# Reading a nanobody interface, substitution by substitution

An aromatic phenylalanine, set in a helix with methionines nearby, marks the site on our target, a bacterial SCP-2 sterol transfer family protein. The binder is a nanobody, and both chains are numbered sequentially. Every structure and outcome here is a computed prediction, untested by experiment.

Target sequence: MAVTCAEIFARMPEQFDAEVAGDWDAKVAYKIEGEGGGNWAMTVSNGSCSVAQGEVDDATATIITDCETWVGIAEGSVEPTTAFMTGKIRIEGNMADVMKAQKVIKRADA

Starting nanobody: DVQLQESGGGLVQAGGSLRLSCAASGSTNNIIALGWWRQAPGKEREFVARIALFGPTTLADSVKGRFTISIDSAENTLALQMNRLKPEDTAVYYCFAQTSRSYWGQGTQVTVSS

The two are predicted to dock like this:
Amino acid sequence: MAVTCAEIFARMPEQFDAEVAGDWDAKVAYKIEGEGGGNWAMTVSNGSCSVAQGEVDDATATIITDCETWVGIAEGSVEPTTAFMTGKIRIEGNMADVMKAQKVIKRADA
Amino acid sequence: DVQLQESGGGLVQAGGSLRLSCAASGSTNNIIALGWWRQAPGKEREFVARIALFGPTTLADSVKGRFTISIDSAENTLALQMNRLKPEDTAVYYCFAQTSRSYWGQGTQVTVSS
């Protein structure tokens, strides 16, 4: 069975690396377009990570993509730099927070 | 276009520390990687450290364990913490940003005296 976007977001807190996060606090929004998509927000606070479904108005950065692309990245069939360079991933707001968000979530794909 | 401005270079004794900073401005939402390169007199420019939007943070073998690259999200700057500096670390240090094109700062001189 294929992994869904919702499953990817539900597993994010399990992949959180508090040591890498240190004292970084942020909220990053994810807008996932297309079938199976939706809105999620990752909140990092006091060395803890939670992910909630829904729109938020207090995120410092937003990652925008579609569900097919996001699942492909998680499964290794889509190279994320290429997806970004071809416009399949877009970023709004604080780029430093997006880069940090990508570092604090340990990928379990090895 | 991305504009990069380095700061924090200077003269330091061997064994000492320096922290370099790089401020990025312009079209920064397209950046896929930020990093540091250096060029010593008479040598080719060499890689020091890179932090990528996707993928791992990497450091050159010659600086692993001594240098740390980080992003300061409050100040929106790239930093290079350089500890246990050696005379062979003497170089001009360049901030580097990658989008579809490569962008470089003007460089900041780091001089490590024995």
């Amino acid at each position: 069975m294929a992994v869904t976007c919702a499953e990817i977001f539900a597993r994010m807190p399990e992949q959180f690396d508090a040591e890498v996060a240190g004292d970084w606090d942020a909220k990053v929004a994810y807008k996932i377009e297309g079938e199976g998509g939706g809105n999620w927000a990752m909140t990092v606070s006091n060395g803890s990570c939670s992910v909630a479904q829904g729109e938020v108005d207090d995120a410092t950065a937003t990652i925008i993509t579609d569900c097919e692309t996001w699942v492909g990245i998680a499964e290794g069939s889509v190279e994320p730099t290429t997806a970004f360079m071809t416009g399949k991933i877009r970023i709004e707001g604080n780029m430093a927070d997006v880069m940090k968000a990508q570092k604090v979530i340990k990928r379990a794909d090895a | 276009d991305v504009q990069l401005q380095e700061s924090g270079g200077g003269l330091v004794q061997a064994g000492g520390s320096l922290r370099l900073s790089c401020a990025a401005s312009g079209s920064t939402n397209n950046i896929i990687a930020l990093g540091w390169w250096r060029q010593a007199p008479g040598k080719e420019r060499e890689f020091v450290a890179r932090i990528a939007l996707f993928g791992p943070t990497t450091l050159a073998d010659s600086v692993k364990g001594r240098f740390t690259i980080s992003i300061d999200s409050a100040e929106n700057t790239l930093a290079l913490q350089m500890n246990r500096l050696k005379p062979e670390d003497t170089a001009v240090y360049y901030c580097f940003a990658q989008t579809s094109r490569s962008y470089w700062g003007q460089g900041t001189q780091v001089t490590v005296s024995s």

At the start, the binder's CDR2 loop sets Leu53 and Phe54 against that phenylalanine, target Phe84, joined by Ile32 from CDR1. Framework residues Ile71 and Ser73 meet target Ala96 and Asp97. Each trial alters the working design, the best nanobody so far.

## 1. Gly55Tyr + Thr57Arg

In CDR2, the Gly55 backbone hydrogen-bonds to target Lys103, which Thr57 only grazes. Is binding preserved with Gly55Tyr + Thr57Arg?

No, it is predicted to fall, and the variant has no reliable placement. Tyrosine's bulk or arginine's charge near the lysine could be responsible.

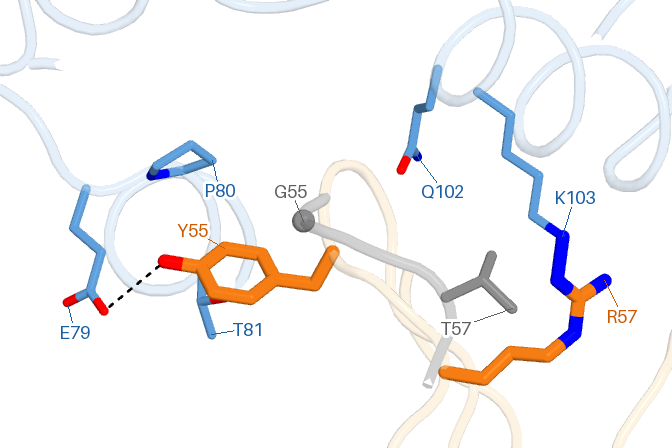
Gly55Tyr + Thr57Arg near target Glu79, Pro80 and Lys103, with old side chains gray, new ones orange and target residues blue. Here and below, any dashes link polar atoms that lie close in one sampled model; a bond that most other predictions lack is treated as absent in the text.

## 2. Ile32Tyr + Leu53Val

Binder Ile32 touches target Thr81, Phe84 and Met85, while Leu53 meets target Phe84, Ile91 and Met99. Does Ile32Tyr + Leu53Val match, exceed or fall short of the working design?

It exceeds it in predicted binding and is carried forward. Tyr32 keeps target Phe84 and Met85, and Val53 keeps Phe84 and Met99. Binder Ile31 gains target Met95, while Phe54 gains target Ile63 and a backbone hydrogen bond with Thr81. The pair may let both loops settle more snugly.

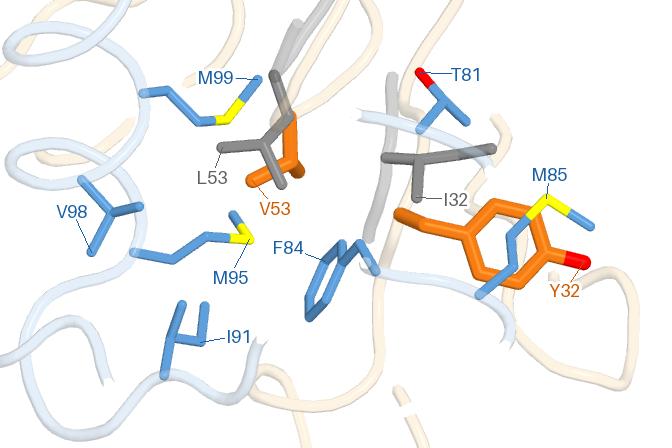
Ile32Tyr + Leu53Val beside target Phe84, Met85 and Met99.

## 3. Phe54Trp

Binder Phe54 nestles among target Ile63, Pro80, Phe84, Ile89, Ile91, Val98 and Gln102. Is binding better after Phe54Trp, or not?

It is predicted to be far worse, with no dependable pose. The larger indole probably overfills this mostly nonpolar pocket.

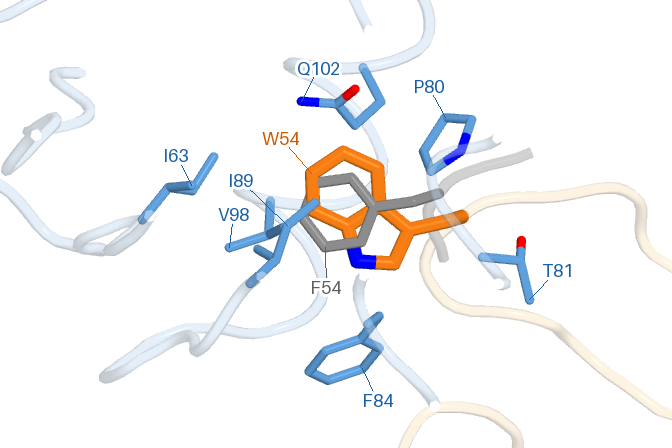
Phe54Trp among target Ile63, Pro80, Phe84 and Ile89.

## 4. Thr28Met + Val53Leu + Phe54Met

CDR1's Thr28 brushes target Met95, Val53 rests on target Phe84 and Met99, and Phe54 fills the pocket. Does Thr28Met + Val53Leu + Phe54Met preserve binding?

No, modelled binding is reduced. Met28 remains peripheral, Leu53 meets target Ile91, Met95 and Met99, and Met54 touches target Trp70, Phe84, Ile89 and Gln102. A flexible chain may fill the pocket less well than a ring, though the substitutions cannot be judged separately.

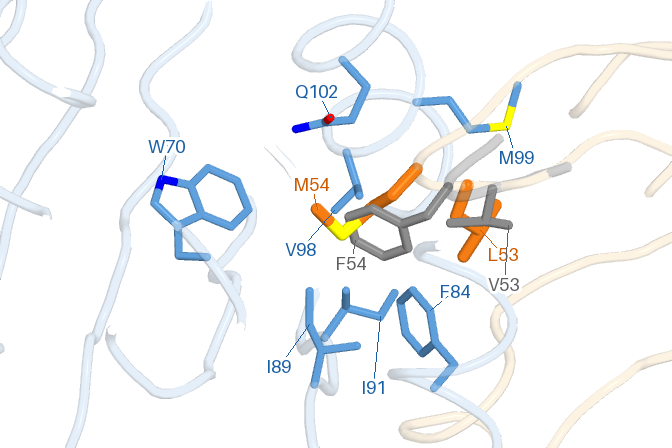
Val53Leu + Phe54Met near target Trp70, Phe84 and Met99.

## 5. Val53Asp

Binder Val53 lies against target Phe84 and Met99. Does Val53Asp retain the working design's binding, exceed it or fall short?

It falls far short in the prediction, and its position becomes uncertain. Burying a carboxylate among these greasy side chains would strip away its water with little compensation, the likely cause.

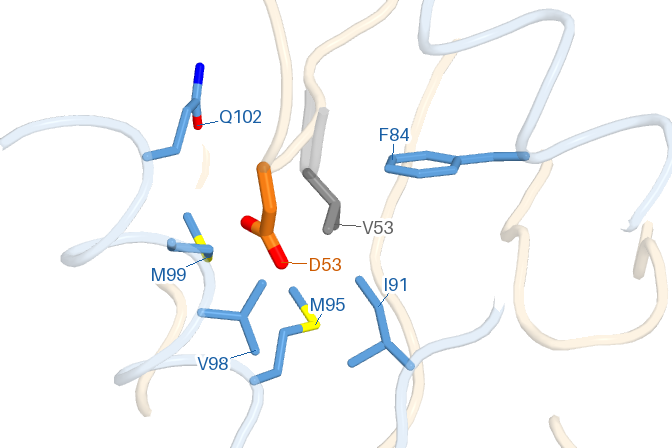
Val53Asp facing target Phe84, Ile91 and Met99.

## 6. Phe54Tyr

Binder Phe54 holds its ring against target Pro80, Phe84 and Ile89. Does adding a hydroxyl, through Phe54Tyr, improve binding?

No, computed binding is worse, and no convincing pose emerges. The pocket may lack room or a partner for the hydroxyl.

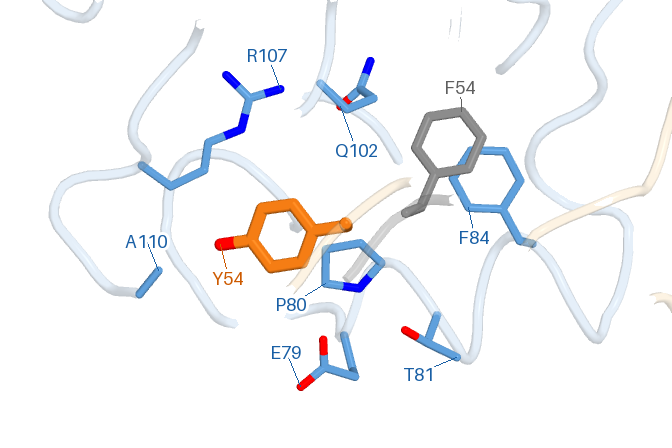
Phe54Tyr near target Pro80, Phe84 and Gln102.

## 7. Ile31Leu

In CDR1, Ile31 leans on target Met95. Is binding preserved with Ile31Leu?

No, it is predicted to weaken. Leucine still touches the same methionine, so the contacts do not explain the loss.

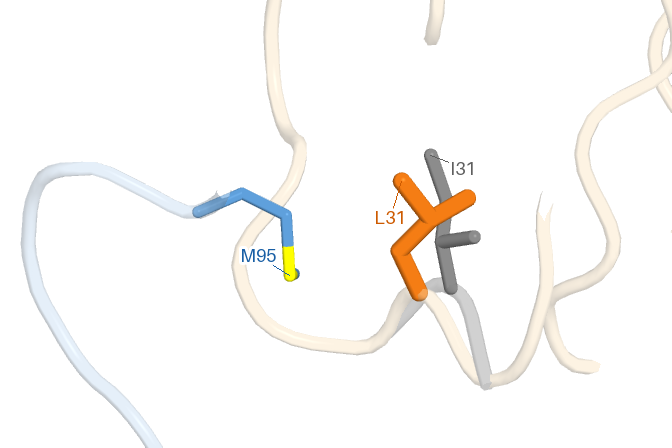
Ile31Leu beside target Met95.

## 8. Asn29Phe + Tyr32Glu + Val53Met

Binder Asn29 touches target Ile91, while Tyr32 and Val53 share target Phe84. How does Asn29Phe + Tyr32Glu + Val53Met compare with the working design?

Its predicted binding falls far short, without a trustworthy placement. Glutamate beside target Phe84 and Met85 is a plausible cause, but either companion substitution could contribute.

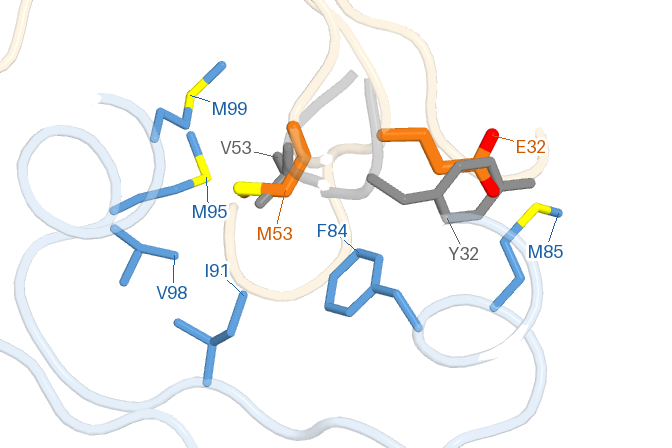
Tyr32Glu + Val53Met near target Phe84, Met85 and Met99.

## 9. Gly55Arg

Binder Gly55 reaches target Lys103 through its backbone. Is binding better after Gly55Arg, or not?

Better, the prediction says, and Arg55 joins the working design. It keeps the backbone bond and adds a salt bridge to target Glu79. Binder Asn29 gains target Glu92 and Gly93, and Asn30 gains target Arg90, while Phe54 loses target Ile63 and its bonds to Thr81. Both the charge pairing and the new CDR1 contacts may help.

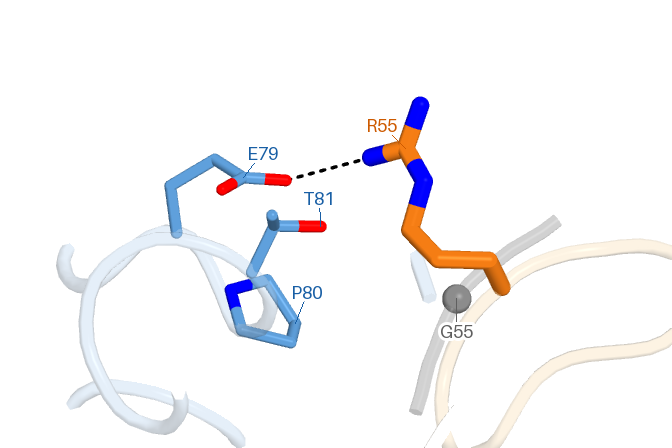
Gly55Arg beside target Glu79, Pro80 and Thr81.

## 10. Asn30Asp + Tyr32Met

Binder Asn30 touches target Arg90 and hydrogen-bonds to the strand backbone at Ile91. Binder Tyr32 now covers target Thr81, Phe84 and Met85. Does binding hold up with Asn30Asp + Tyr32Met?

No, it drops sharply in the model, leaving the pose unresolved. Aspartate lacks asparagine's side-chain hydrogen-bond donor and methionine lacks tyrosine's flat face, and either loss might matter.

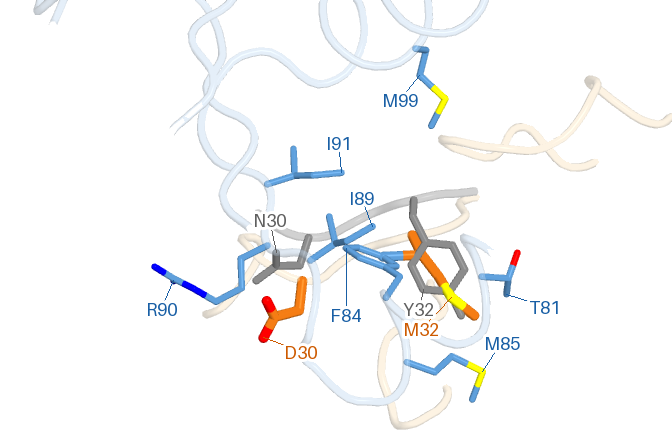
Asn30Asp + Tyr32Met near target Phe84, Met85, Arg90 and Ile91.

## 11. Ala33Tyr + Phe54Trp + Ser100Ile

CDR1's Ala33 skims target Met99, and CDR3's Ser100 skims target Met85. Binder Phe54's pocket now includes target Trp70 and Ile73. Does Ala33Tyr + Phe54Trp + Ser100Ile match, beat or trail the working design?

It trails far behind in predicted binding and cannot be placed reliably. Tryptophan was damaging alone, so crowding of the pocket is again a reasonable suspicion.

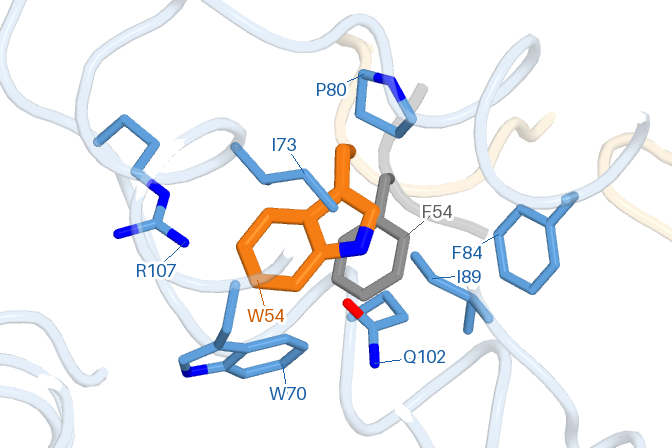
Phe54Trp among target Trp70, Ile73 and Phe84.

## 12. Phe54His + Arg55Thr

Binder Phe54 occupies the pocket, and Arg55 pairs with target Glu79. Is binding better after Phe54His + Arg55Thr?

No, it is expected to be much worse, with no settled pose. Histidine is smaller and more polar than phenylalanine, and threonine cannot form a salt bridge, so both may cost something.

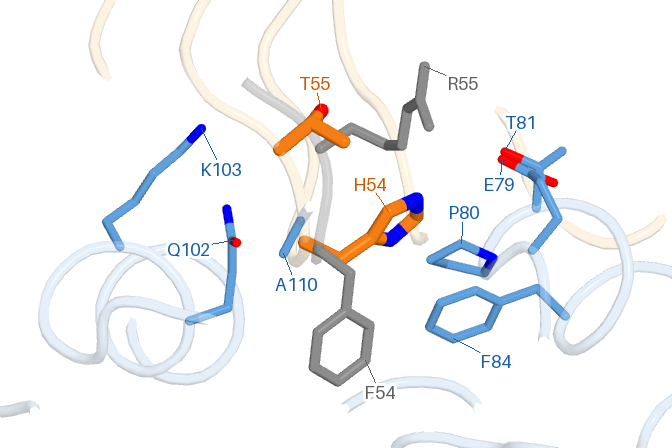
Phe54His + Arg55Thr, laid onto the earlier design's pose, near target Glu79, Pro80 and Phe84.

## 13. Tyr32Ala + Phe54Tyr

The rings of binder Tyr32 and Phe54 both contact target Phe84. Is binding preserved with Tyr32Ala + Phe54Tyr?

No, predicted binding is greatly reduced and the arrangement is uncertain. The drop is larger than Phe54Tyr caused in an earlier design, suggesting that the ring at 32 supplies useful packing.

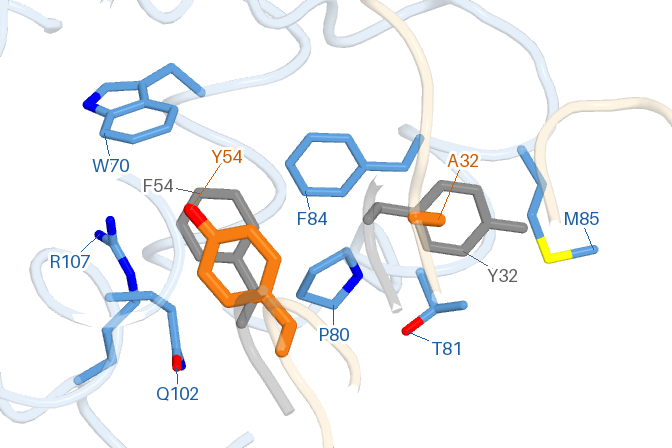
Tyr32Ala + Phe54Tyr around target Pro80, Phe84 and Met85.

## 14. Leu34Phe

CDR1's Leu34 sits against target Met95 and Met99. Does Leu34Phe retain, exceed or fall short of the working design's binding?

It falls far short in the computation. Phe34 touches both methionines, but binder Asn30 loses its backbone-to-backbone bond with target Ile91, and Thr57 loses a hydrogen bond to target Lys103. The larger ring may push other parts of the interface out of position.

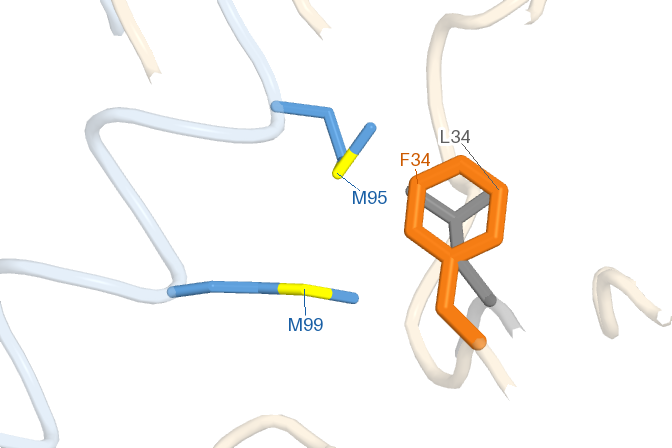
Leu34Phe against target Met95 and Met99.

## 15. Thr57Trp

Binder Thr57 hydrogen-bonds to target Lys103. Is binding better after Thr57Trp, or not?

Yes, it is predicted to be better, and the substitution is kept. Trp57 lies against target Met99 and Lys103. Binder Ile71 gains packing and a backbone hydrogen bond with target Lys100, while binder Ile51 and Arg55 release target Lys103. Covering methionine and lysine's hydrocarbon stem with a broad ring probably outweighs those losses.

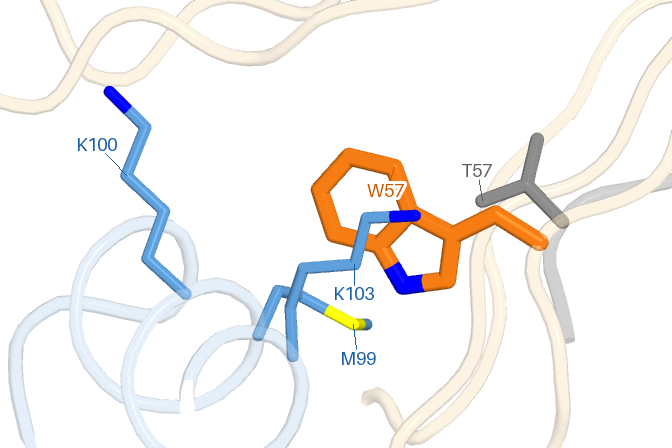
Thr57Trp beside target Met99, Lys100 and Lys103.

## 16. Leu34Gly + Arg55Lys

Binder Leu34 contacts target Met95 and Met99, while Arg55 pairs with target Glu79 and rests on Pro80. Does Leu34Gly + Arg55Lys preserve binding?

No, modelled binding falls steeply, and no credible pose remains. Lysine keeps the positive charge, so the packing lost with glycine is the likelier cause, though it is not tested alone.

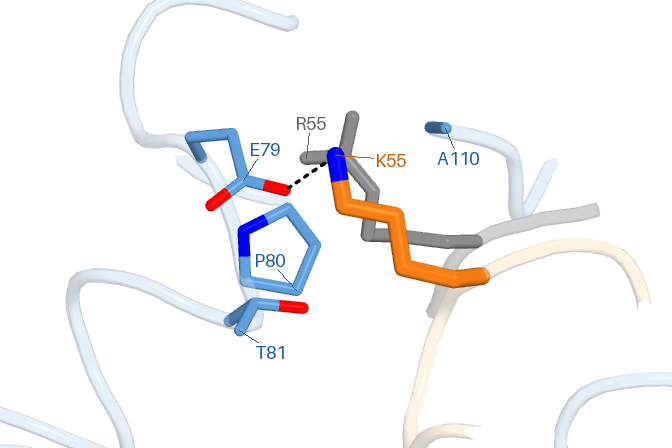
Arg55Lys near target Glu79 and Pro80.

## 17. Ile31Val + Ala33Glu + Ser100Lys

Binder Ile31 touches target Met95, while Ala33 and Ser100 scarcely reach target Met99 and Met85, respectively. Does Ile31Val + Ala33Glu + Ser100Lys match, exceed or fall short of the working design?

It exceeds it in predicted binding and replaces it. Val31 keeps target Met95, which binder Thr28 now also contacts, and Glu33 stays marginal. The binder's new Lys100 lies along target Met85. Added packing at the rim may explain the gain, but no single substitution can claim it.

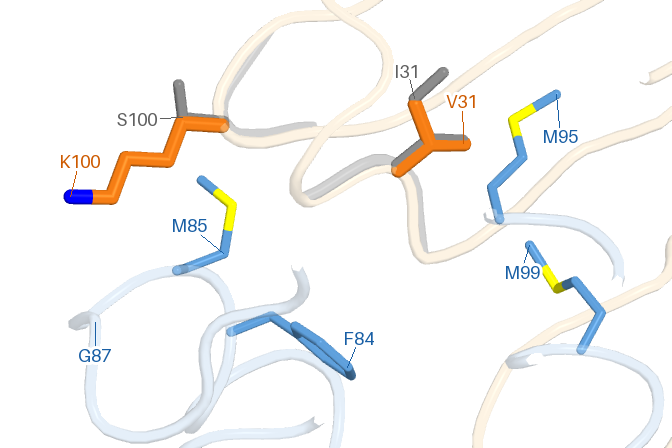
Ile31Val + Ser100Lys near target Met85 and Met95.

## 18. Asn29Asp + Arg55Gly + Trp57Thr

Binder Asn29 touches target Glu92 and hydrogen-bonds to the Gly93 backbone. Binder Arg55 now rests on target Pro80 without its salt bridge, and Trp57 covers target Met99 and Lys103. Is binding better after Asn29Asp + Arg55Gly + Trp57Thr?

No, it is predicted to be worse. Asp29 keeps the same contacts, and binder Ile51, Ala52 and Gly55 regain target Lys103, which Thr57 hardly reaches. Binder Ile51 loses target Met99, and Ile71 loses its bond to target Lys100. Removing the tryptophan likely hurts, as may placing aspartate beside a glutamate.

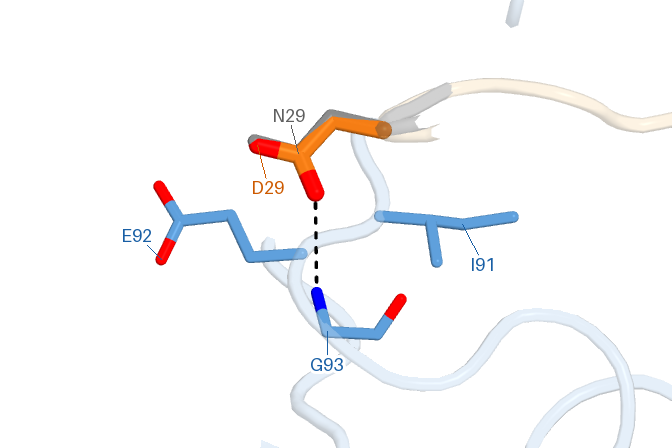
Asn29Asp beside target Ile91, Glu92 and Gly93.

## What this target asks of a binder

The best design comes from trial 17 and is predicted to bind far better than the start. It carries Ile31Val + Ile32Tyr + Ala33Glu + Leu53Val + Gly55Arg + Thr57Trp + Ser100Lys.

Final nanobody: DVQLQESGGGLVQAGGSLRLSCAASGSTNNVYELGWWRQAPGKEREFVARIAVFRPWTLADSVKGRFTISIDSAENTLALQMNRLKPEDTAVYYCFAQTKRSYWGQGTQVTVSS

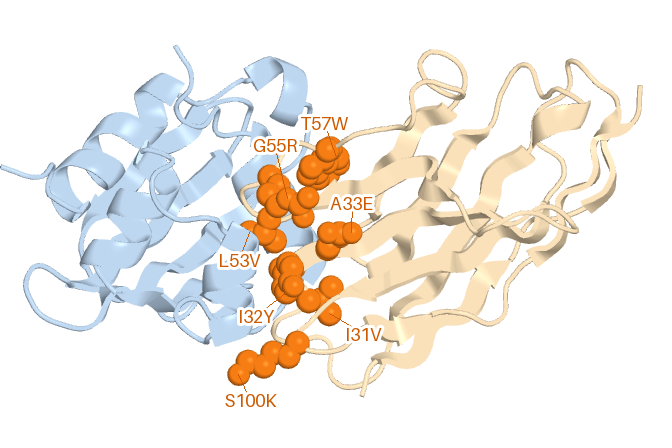
The final complex, with the target pale blue, the binder pale orange and side chains that differ from the start as orange spheres.

The predictions favor a hydrophobic core around target Phe84. Binder position 54 wants phenylalanine, since every variant with a larger, more polar or more flexible replacement fares worse. Valine at 53 and tyrosine at 32 are favored as a pair, and leucine at 34 suits target Met95 and Met99.

Around that core, the predictions favor arginine at 55 near target Glu79 and Pro80, although its salt bridge does not persist, and tryptophan at 57 over target Met99 and Lys103. Binder Asn29 and Asn30 supply hydrogen bonds to the target's backbone. The changes to avoid are a negative charge at 53, extra bulk at 34 or 54, leucine at 31 and, less certainly, loss of the ring at 32.